# Substitutions in a nanobody against a GAF domain-containing protein

The target is a GAF domain-containing protein from Comamonadaceae.

Target sequence: MKMNPFAPSDFGPDSISVRVSELLVATADNTDEGIDRSIGEVLKLLRERMGMDVVFVSEFVNGERVFRKVDQAPGVKVIAEGEGAPLEQSWCQRVVDGRLPQYIADAKKEPAAAPLLKELPFPIGTHLSTPLVLGNGEVYGTLCCFSFEPNGHVSFEDLTRLKLTAKLAAQRLESRRQAQASAPAPARRAAGGVPDWQLKPK

Starting nanobody, numbered sequentially along the chain: ELQLVESGGGLVQAGGSLTVSCAASGRTISNYAMGWSRQAPGKERELVAVITIGGNTFYADTVKGRFTISRDNAKNTLYLQMNSLKPEDTAMYYCAAADGFLRAWKYWGQGTQVTVSG

Folding the sequences together gives this model.
């Protein structure tokens, strides 16, 4: 592996990036629960580091943006896992197709975002969002975070970290999707041809 | 099938106070983000106050510090306490509900008129 000696970020990853890699790469648990737990821990870490109010992973499925994993600051509940909305109306889709910047310091001052604010049941100040792109180029969804008020402590370094996180999370999500697509249907059979659903273990 | 009915509007002098209410039926409001919008004649509708599913509140700059949104889940009712009223607050006030993040306001009441004189 070749380092670029002219890039300041080549001094090595920060401790947050190391922890993200540990949670998303080192986990051995590829169950849906294990992947969700790892992503949830990463989302909490990122939200706390940036001082943001909400962070989430969304999935684009059947024309909808669906929240798959959410972390919200203590006392904050503005979205819930499993909630969906038409994809074409979402900020997530606008980021993916370039109608919104991935880094918005103050949504009230961003011409592409400001008209959208009145349609939301809460304010958005600082908003970061990046696509979750699978190995085949398909957009799974987005990794997003925001604060209700503008957050002057958030920078492009935070977006860079969010993009790294999105890349690692997409690899985990792709592996899960591939495993699910290749797995036989869960029809259980005992020896002697009796389907396993007729047996009562557990 | 959530239905919303506002009440409590009326005439009040500038500097006065008024509480408007929004009674909900058909569904419990605890699972909805709720809000108040207002529209004065000839103006666009303005979102005034929001209370989220989790109880977080947000206000338009024009009313911040003067208006308080609250809800009583046991009574299935949303409130807007309006203090230090100004003639500029004169409008039809509408209750609204949204059943998810980034969904448009889906359920609306018929409105209640608030008129501030003087």
């Amino acid at each position: 592996m070749k380092m670029n000696p002219f890039a300041p970020s080549d001094f090595g990853p920060d401790s947050i990036s190391v922890r993200v890699s540990e949670l998303l790469v080192a986990t051995a648990d590829n169950t849906d629960e294990g992947i969700d737990r790892s992503i949830g821990e990463v989302l909490k870490l990122l939200r706390e580091r940036m001082g943001m109010d909400v962070v989430f992973v969304s999935e684009f499925v059947n024309g909808e943006r669906v929240f798959r994993k959410v972390d919200q600051a203590p006392g904050v509940k503005v979205i819930a896992e499993g909630e969906g909305a038409p994809l074409e109306q979402s900020w997530c889709q606008r980021v993916v197709d370039g109608r919104l910047p991935q880094y918005i310091a103050d949504a009230k001052k961003e011409p592409a975002a400001a008209p959208l604010l009145k349609e939301l049941p809460f304010p958005i100040g600082t908003h970061l969002s990046t696509p979750l792109v699978l190995g085949n180029g398909e957009v799974y969804g987005t990794l997003c975070c925001f604060s209700f008020e503008p957050n002057g402590h958030v920078s492009f370094e935070d977006l860079t970290r969010l993009k790294l996180t999105a890349k690692l999370a997409a690899q985990r999500l792709e592996s899960r999707r591939q495993a699910q697509a290749s797995a036989p249907a869960p029809a259980r059979r005992a020896a002697g041809g009796v389907p396993d659903w007729q047996l009562k273990p557990k | 099938e959530l239905q919303l009915v506002e009440s409590g509007g009326g005439l009040v002098q500038a500097g006065g106070s008024l509480t408007v209410s929004c009674a909900a039926s058909g569904r419990t409001i605890s699972n909805y983000a709720m809000g108040w919008s207002r529209q004065a004649p000839g103006k666009e509708r303005e979102l005034v106050a929001v209370i989220t599913i989790g109880g977080n509140t947000f206000y338009a700059d024009t009313v911040k510090g003067r208006f308080t949104i609250s809800r009583d889940n046991a009574k299935n009712t949303l409130y807007l306490q309006m203090n230090s009223l100004k003639p500029e607050d004169t409008a039809m006030y509408y209750c609204a509900a949204a059943d998810g993040f980034l969904r448009a306001w889906k359920y609306w009441g018929q409105g209640t008129q608030v008129t501030v004189s003087g």

All structures, and all judgments of whether a change strengthens, weakens or preserves binding, are computed rather than measured.

## Trial 1: Asn56Tyr

In the starting nanobody, the initial reference, CDR2 residue Asn56 hydrogen-bonds to the backbone of target Gly75 and Lys77. Relative to the reference, Asn56Tyr makes a far poorer predicted binder. No reliable pose emerges, possibly because a bulky ring cannot reproduce the amide's bonds.

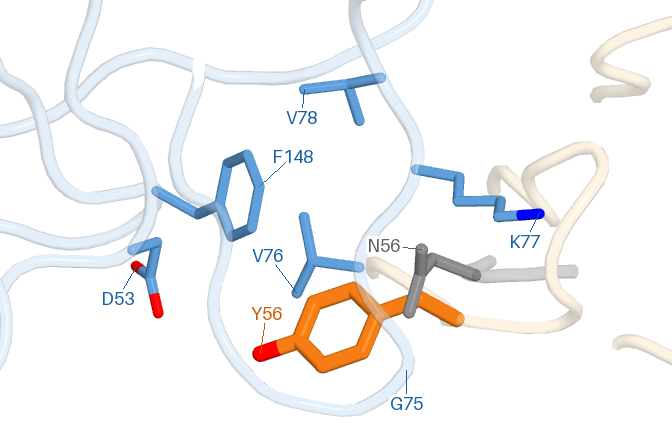
Asn56Tyr, with the old side chain gray, the new one orange and target residues, including Gly75 and Lys77, blue. These views use one predicted model apiece and draw its polar contacts as dashes; the description keeps to bonds found in a majority of the models.

## Trial 2: Ala33Gly, Val50Leu and Phe101Val

Ala33 (CDR1) and Val50 (CDR2) rest against target Pro121, while Phe101 (CDR3) touches target Ile79 and bonds through its backbone to Glu83. The predicted effect on binding is strongly unfavorable. The variant cannot be placed confidently, and no single substitution can be blamed.

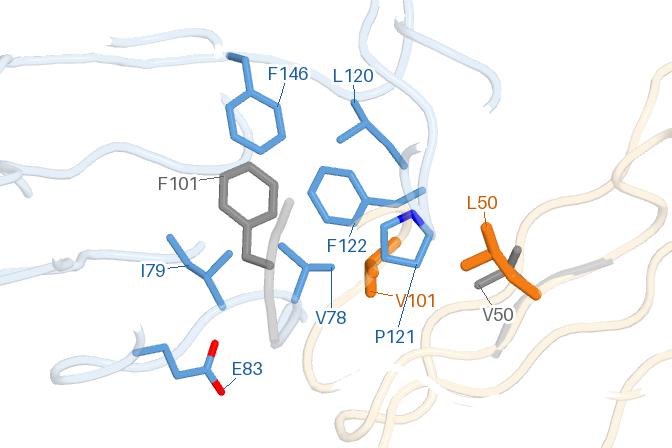
Phe101Val and Val50Leu, laid onto the reference pose, near target Ile79 and Pro121.

## Trial 3: Phe58Tyr and Leu102Phe

Phe58 (CDR2) lies against target Phe122, Pro123 and Phe148, and Leu102 (CDR3) against target Leu120. The variant is expected to bind about as strongly as the reference, which stays unchanged. Tyr58 keeps the same partners, while Phe102 reaches target Phe67, Trp91, Leu120 and Ile124. A gain at one position may offset a cost at the other.

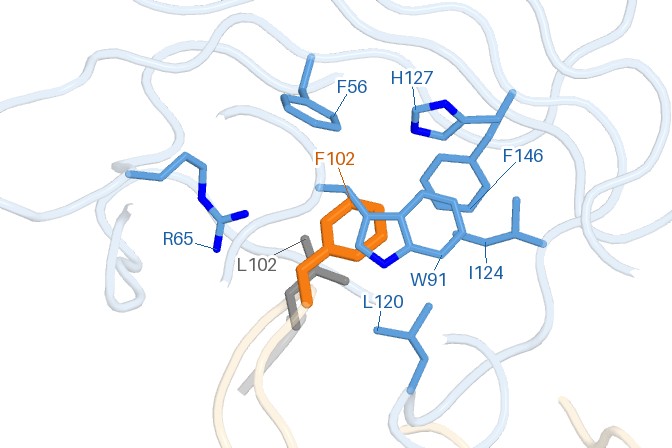
Leu102Phe near target Trp91, Leu120 and Ile124.

## Trial 4: Phe58Tyr

Only Phe58 changes, gaining a hydroxyl beside target Phe122, Pro123 and Phe148. In prediction, this substitution greatly underperforms the reference. No dependable pose results. The hydroxyl probably suits this nonpolar patch poorly, which suggests that Phe102 compensates for it in trial 3.

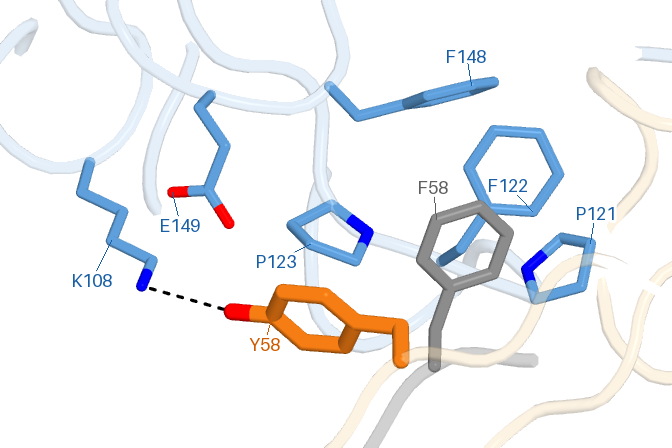
Phe58Tyr near target Phe122, Pro123 and Phe148.

## Trial 5: Ala104Pro

Ala104 in CDR3 only grazes target Glu119. For Ala104Pro the model predicts improved binding, and the variant becomes the reference.

Pro104 itself scarcely touches target Gln89, but other contacts change. Binder Asn56 gains target Val78, and binder Leu102 trades target Leu120 for Pro121 and bonds through its backbone to Glu83. Binder Ala33 loses Pro121. Proline restricts the backbone, so it may help by shaping the loop.

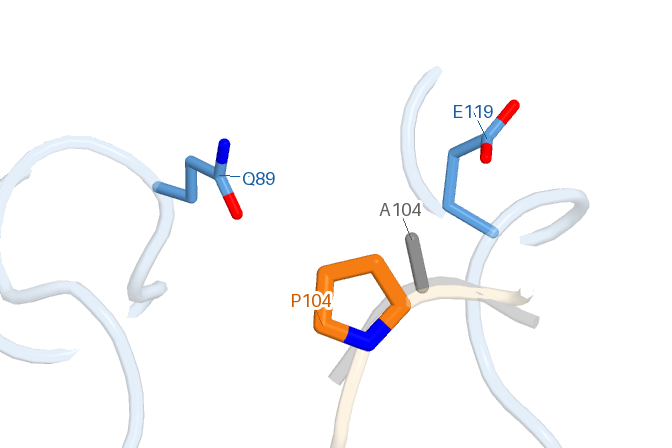
Ala104Pro near target Gln89 and Glu119.

## Trial 6: Asn56Asp, Phe101Gln and Pro104Gln

Asn56 bonds to target Gly75 and Lys77, Phe101 covers target Lys77 through Ala80, and Pro104 brushes target Gln89. Together the substitutions make a poorer predicted binder than the reference. Gln104 packs against target Glu119, but Asp56 and Gln101 make only glancing contacts. Losing hold of the target's Gly75–Ala80 loop probably outweighs the gains.

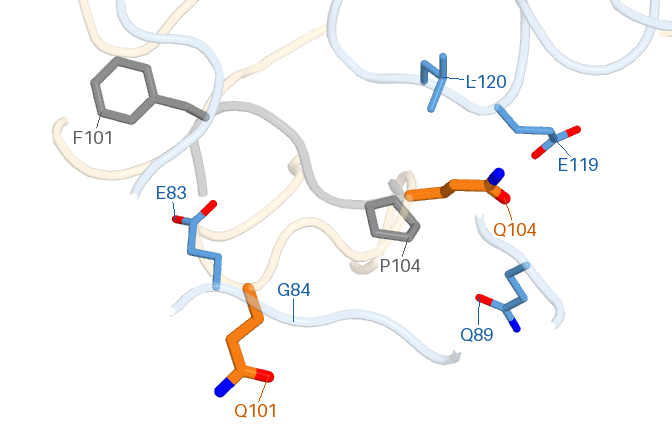
Phe101Gln and Pro104Gln near target Glu83 and Glu119, with the old binder laid onto the new pose.

## Trial 7: Phe58Asn and Gly100Pro

Phe58 contacts target Val78, Phe122, Pro123 and Phe148, whereas Gly100 (CDR3) hardly reaches target Glu83. The computed verdict on binding is strongly unfavorable. No trustworthy pose forms. Either removing the aromatic ring or stiffening a flexible glycine position could be responsible.

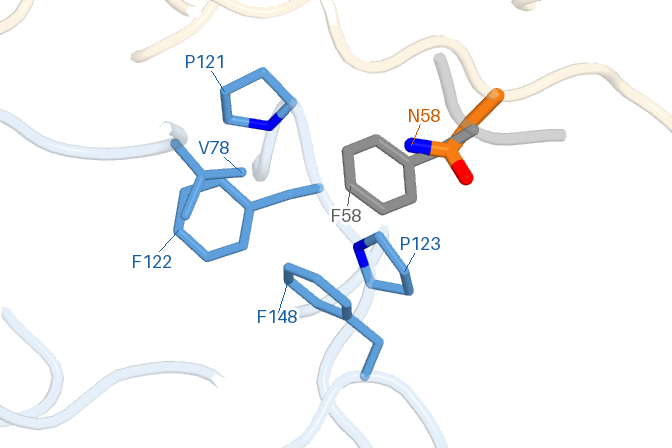
Phe58Asn near target Val78, Phe122 and Phe148.

## Trial 8: Phe58Tyr, Gly100Asn and Leu102Ile

Phe58 occupies its nonpolar patch, Gly100 skirts target Glu83, and Leu102 meets target Phe67, Ile79, Pro121 and Phe122. The variant is predicted to bind far less strongly than the reference. Its placement is uncertain. Tyr58, damaging alone in trial 4, is a plausible contributor, but the other substitutions may also matter.

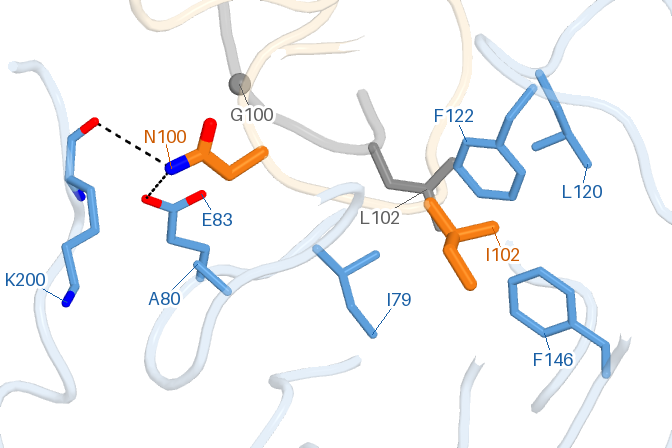
Leu102Ile and Gly100Asn near target Ile79, Glu83 and Phe122.

## Trial 9: Phe58Trp and Leu102Asp

Phe58 and Leu102 both engage hydrophobic target residues, sharing Phe122. This pair of substitutions falls far below the reference in predicted binding.

The pose shifts, and Trp58 retains only target Pro123. Asp102 forms a salt bridge with target Arg65 and contacts Ser90 and Trp91, which apparently cannot make up for the lost nonpolar packing.

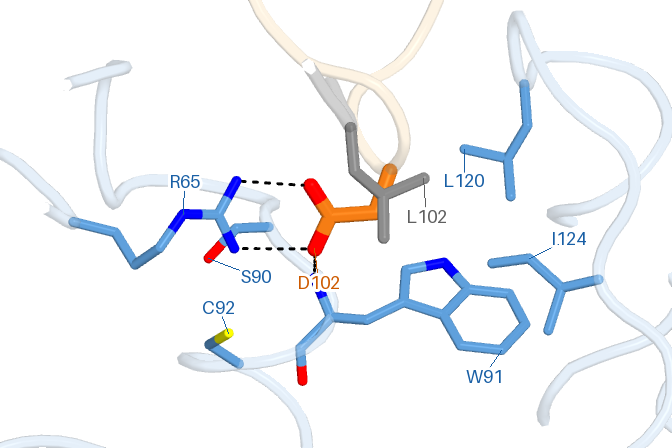
Leu102Asp near target Arg65, Ser90 and Trp91, with the old binder laid onto the new pose.

## Trial 10: Phe101Tyr and Arg103Lys

Phe101 lies along target Lys77 through Ala80, and Arg103 (CDR3) bonds to the backbone of target Gly84. The model returns improved binding, so both substitutions enter the reference.

The new residues preserve these contacts, and Lys103 adds packing against target Glu83. That addition or the tyrosine hydroxyl may help, but the contacts do not settle which.

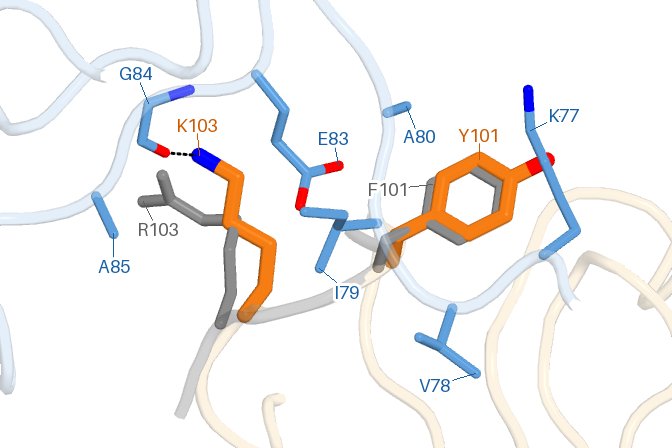
Phe101Tyr and Arg103Lys near target Ile79, Glu83 and Gly84.

## Trial 11: Val50Trp, Phe58Gln and Tyr101Trp

Val50 touches target Pro121, Phe58 the patch around target Phe122, and Tyr101 target Lys77 through Ala80. These substitutions make a far poorer modelled binder than the reference. Without a credible pose, crowding by two tryptophans and loss of the Phe58 ring both remain possible causes.

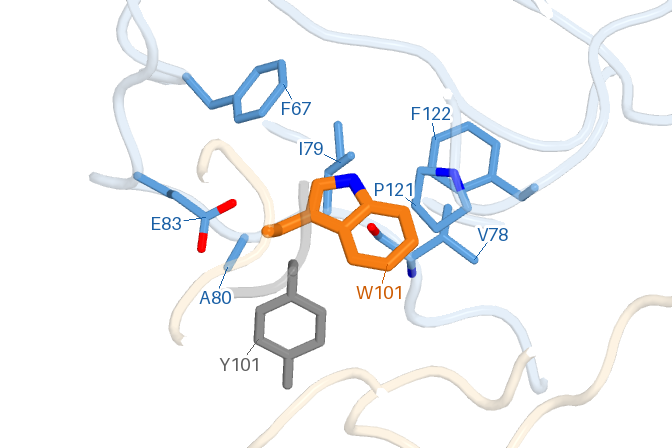
Tyr101Trp, laid onto the reference pose, near target Val78, Ile79 and Ala80.

## Trial 12: Leu102Phe, Lys103Arg and Pro104Tyr

Leu102 contacts target Phe67, Ile79, Pro121 and Phe122. Lys103 meets target Glu83 and Gly84, and Pro104 just reaches target Gln89. The predicted effect is favorable, and all three substitutions are carried forward.

Phe102 sits among target Phe67, Ile79, Leu120, Phe122, Ile124 and Phe146. Arg103 keeps the bond to target Gly84 and touches Ala85. Tyr104 bonds to the backbone of target Gln89 and packs against Gln89, Glu119 and Leu120. Binder Trp105 gains a bond to the target's Lys118 backbone, although binder Tyr101 loses its bond to Glu83. Fuller packing by the two new rings is a likely explanation, but no substitution is isolated.

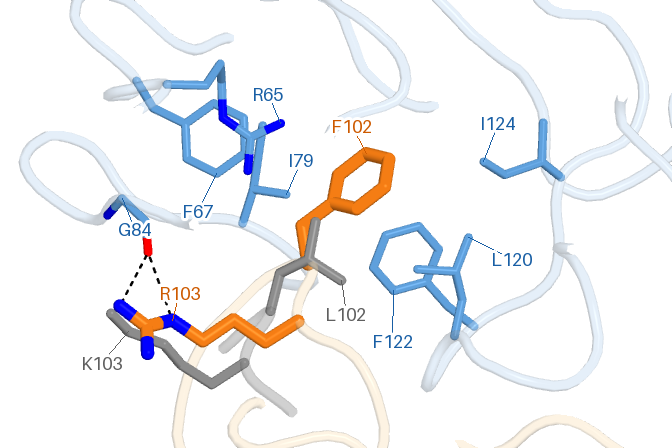
Leu102Phe and Lys103Arg near target Phe67, Gly84, Leu120 and Phe122.

## Trial 13: Phe102Glu

Phe102 fills the hydrophobic pocket around target Phe67 and Ile124. The glutamate variant is expected to bind less strongly than the reference. Glu102 forms a salt bridge with target Arg65 but keeps only Phe67 and Phe122 as packing partners. As with Asp102, pairing charges seems a poor exchange for burying nonpolar surface.

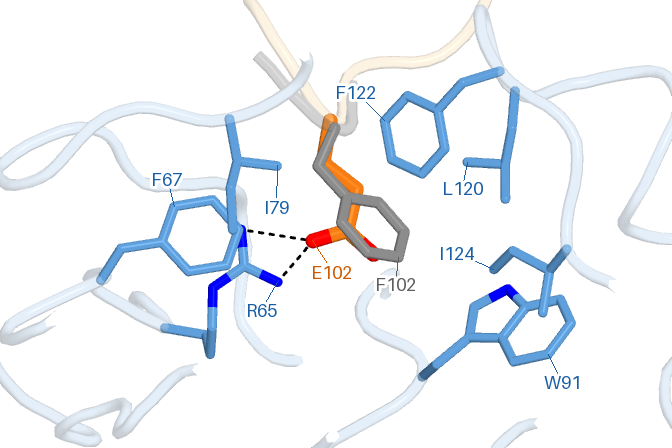
Phe102Glu near target Arg65, Phe67 and Phe122.

## Trial 14: Tyr101Lys

Tyr101 spans target Lys77 through Ala80 and Glu83. Tyr101Lys underperforms the reference in computed binding. The pose moves, leaving Lys101 faintly touching target Gly84 and Ala85, while binder Phe102 loses target Phe67, Ile79 and Leu120. The ring at 101 may therefore help seat its neighbor.

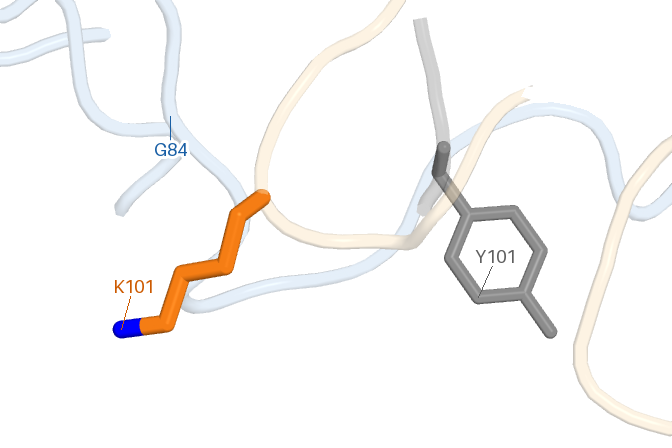
Tyr101Lys near target Gly84, with the old binder laid onto the new pose.

## Trial 15: Phe58Val

Phe58 presses against target Val78, Phe122, Pro123 and Phe148. For Phe58Val the model predicts severely impaired binding. No convincing pose is found. Valine is nonpolar but probably too short to span this patch.

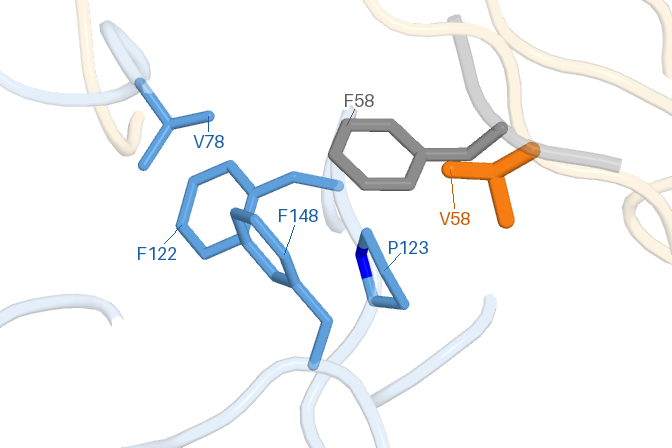
Phe58Val near target Val78, Phe122, Pro123 and Phe148.

## Trial 16: Asn56Val

Asn56 still bonds to the backbone of target Gly75 and Lys77. Asn56Val makes a far poorer predicted binder than the reference. Val56 merely grazes Gly75, and binder Tyr101 leaves target Val78 and Ile79 and meets Glu64. Valine's side chain cannot hydrogen-bond, so the result suggests that the amide helps position the wider interface.

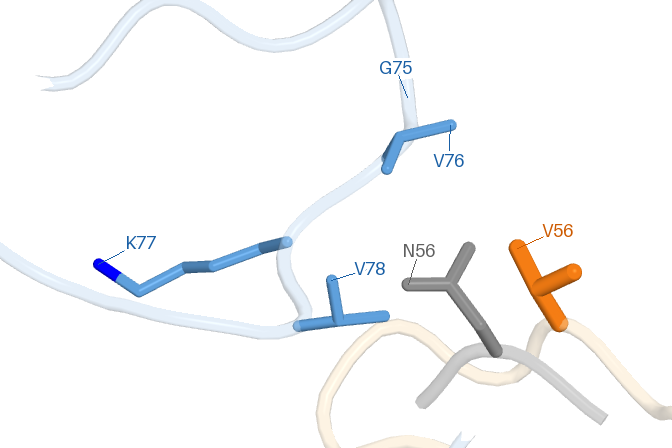
Asn56Val near target Gly75 through Val78.

## Trial 17: Phe58Tyr, Tyr101Phe and Tyr104Gly

Phe58 covers the patch around target Phe122, Tyr101 lines target Lys77 through Ala80, and Tyr104 meets target Gln89, Glu119 and Leu120. The computed verdict is unfavorable.

Tyr58 loses target Val78 and Phe122, Phe101 loses target Lys77, and Gly104 only brushes target Glu119. Binder Asn56 also loses both bonds to the target backbone. These losses probably add up.

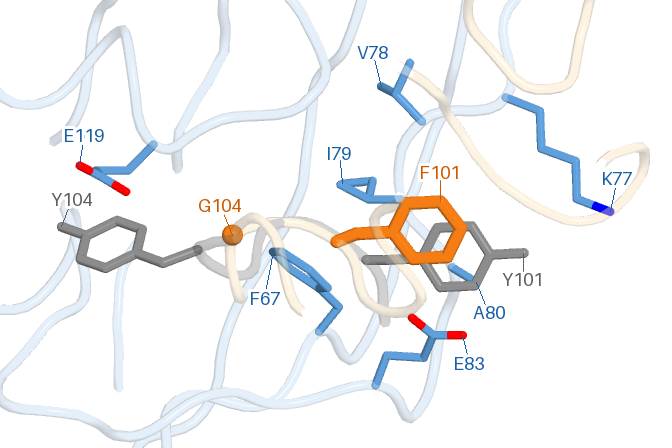
Tyr101Phe and Tyr104Gly near target Lys77, Ile79 and Glu119.

## Trial 18: Tyr101Phe and Phe102Leu

Tyr101 lines target Lys77 through Ala80, and Phe102 occupies the adjacent pocket. The variant is predicted to bind far less strongly than the reference.

Phe101 only skims target Gly84 and Ala85, Leu102 moves to target Pro86, and binder Arg103 loses its bond to Gly84. Phe101 and Leu102 both pack well alongside Pro104, so their fit probably depends on the rest of the loop, which now carries Tyr104.

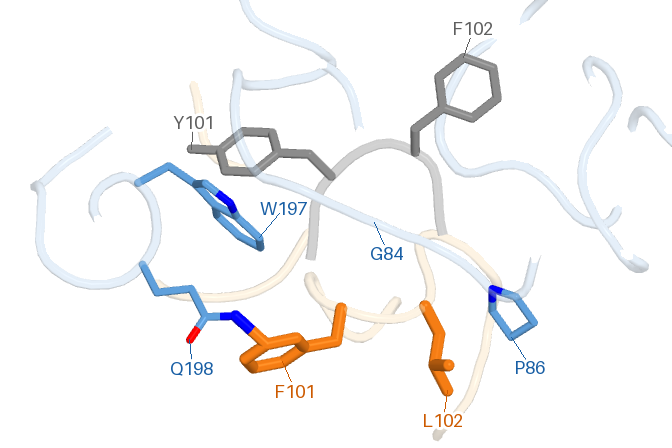
Phe102Leu and Tyr101Phe near target Gly84 and Pro86, with the old binder laid onto the new pose.

## The design with Phe101Tyr, Leu102Phe and Ala104Tyr

The best design comes from trial 12. It has a confidently modelled interface and is predicted to bind far better than the start. With position 103 back to arginine, it differs by three CDR3 substitutions.

Final sequence: ELQLVESGGGLVQAGGSLTVSCAASGRTISNYAMGWSRQAPGKERELVAVITIGGNTFYADTVKGRFTISRDNAKNTLYLQMNSLKPEDTAMYYCAAADGYFRYWKYWGQGTQVTVSG

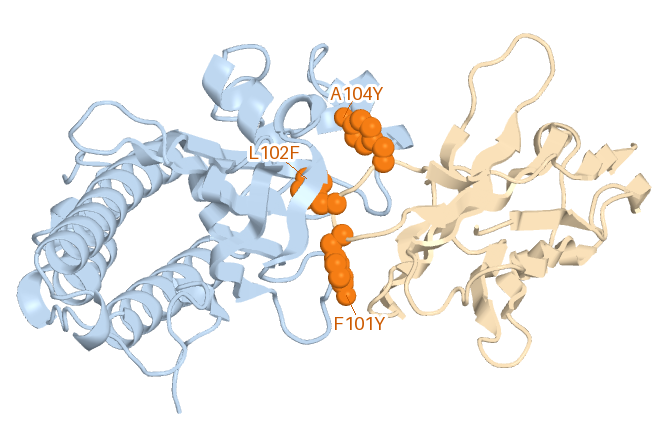
The final complex, with the target pale blue, the binder pale orange and side chains that differ from the start as orange spheres.

The predictions favor an aromatic CDR3. Tyr101 lies along target Lys77 through Ala80, Phe102 fills the hydrophobic pocket, and Tyr104 and Trp105 cover target Glu119 and Leu120. At binder position 103, either arginine or lysine can bond to the target's Gly84 backbone. These preferences appear interdependent, and the new rings are supported as a combination.

In CDR2, the predictions favor keeping the small amide of Asn56 for the target's exposed backbone and the plain ring of Phe58 for the patch around target Phe122 and Phe148. They disfavor replacing either, even conservatively, and they disfavor lysine at 101 or an acid at 102, even when that acid pairs with target Arg65.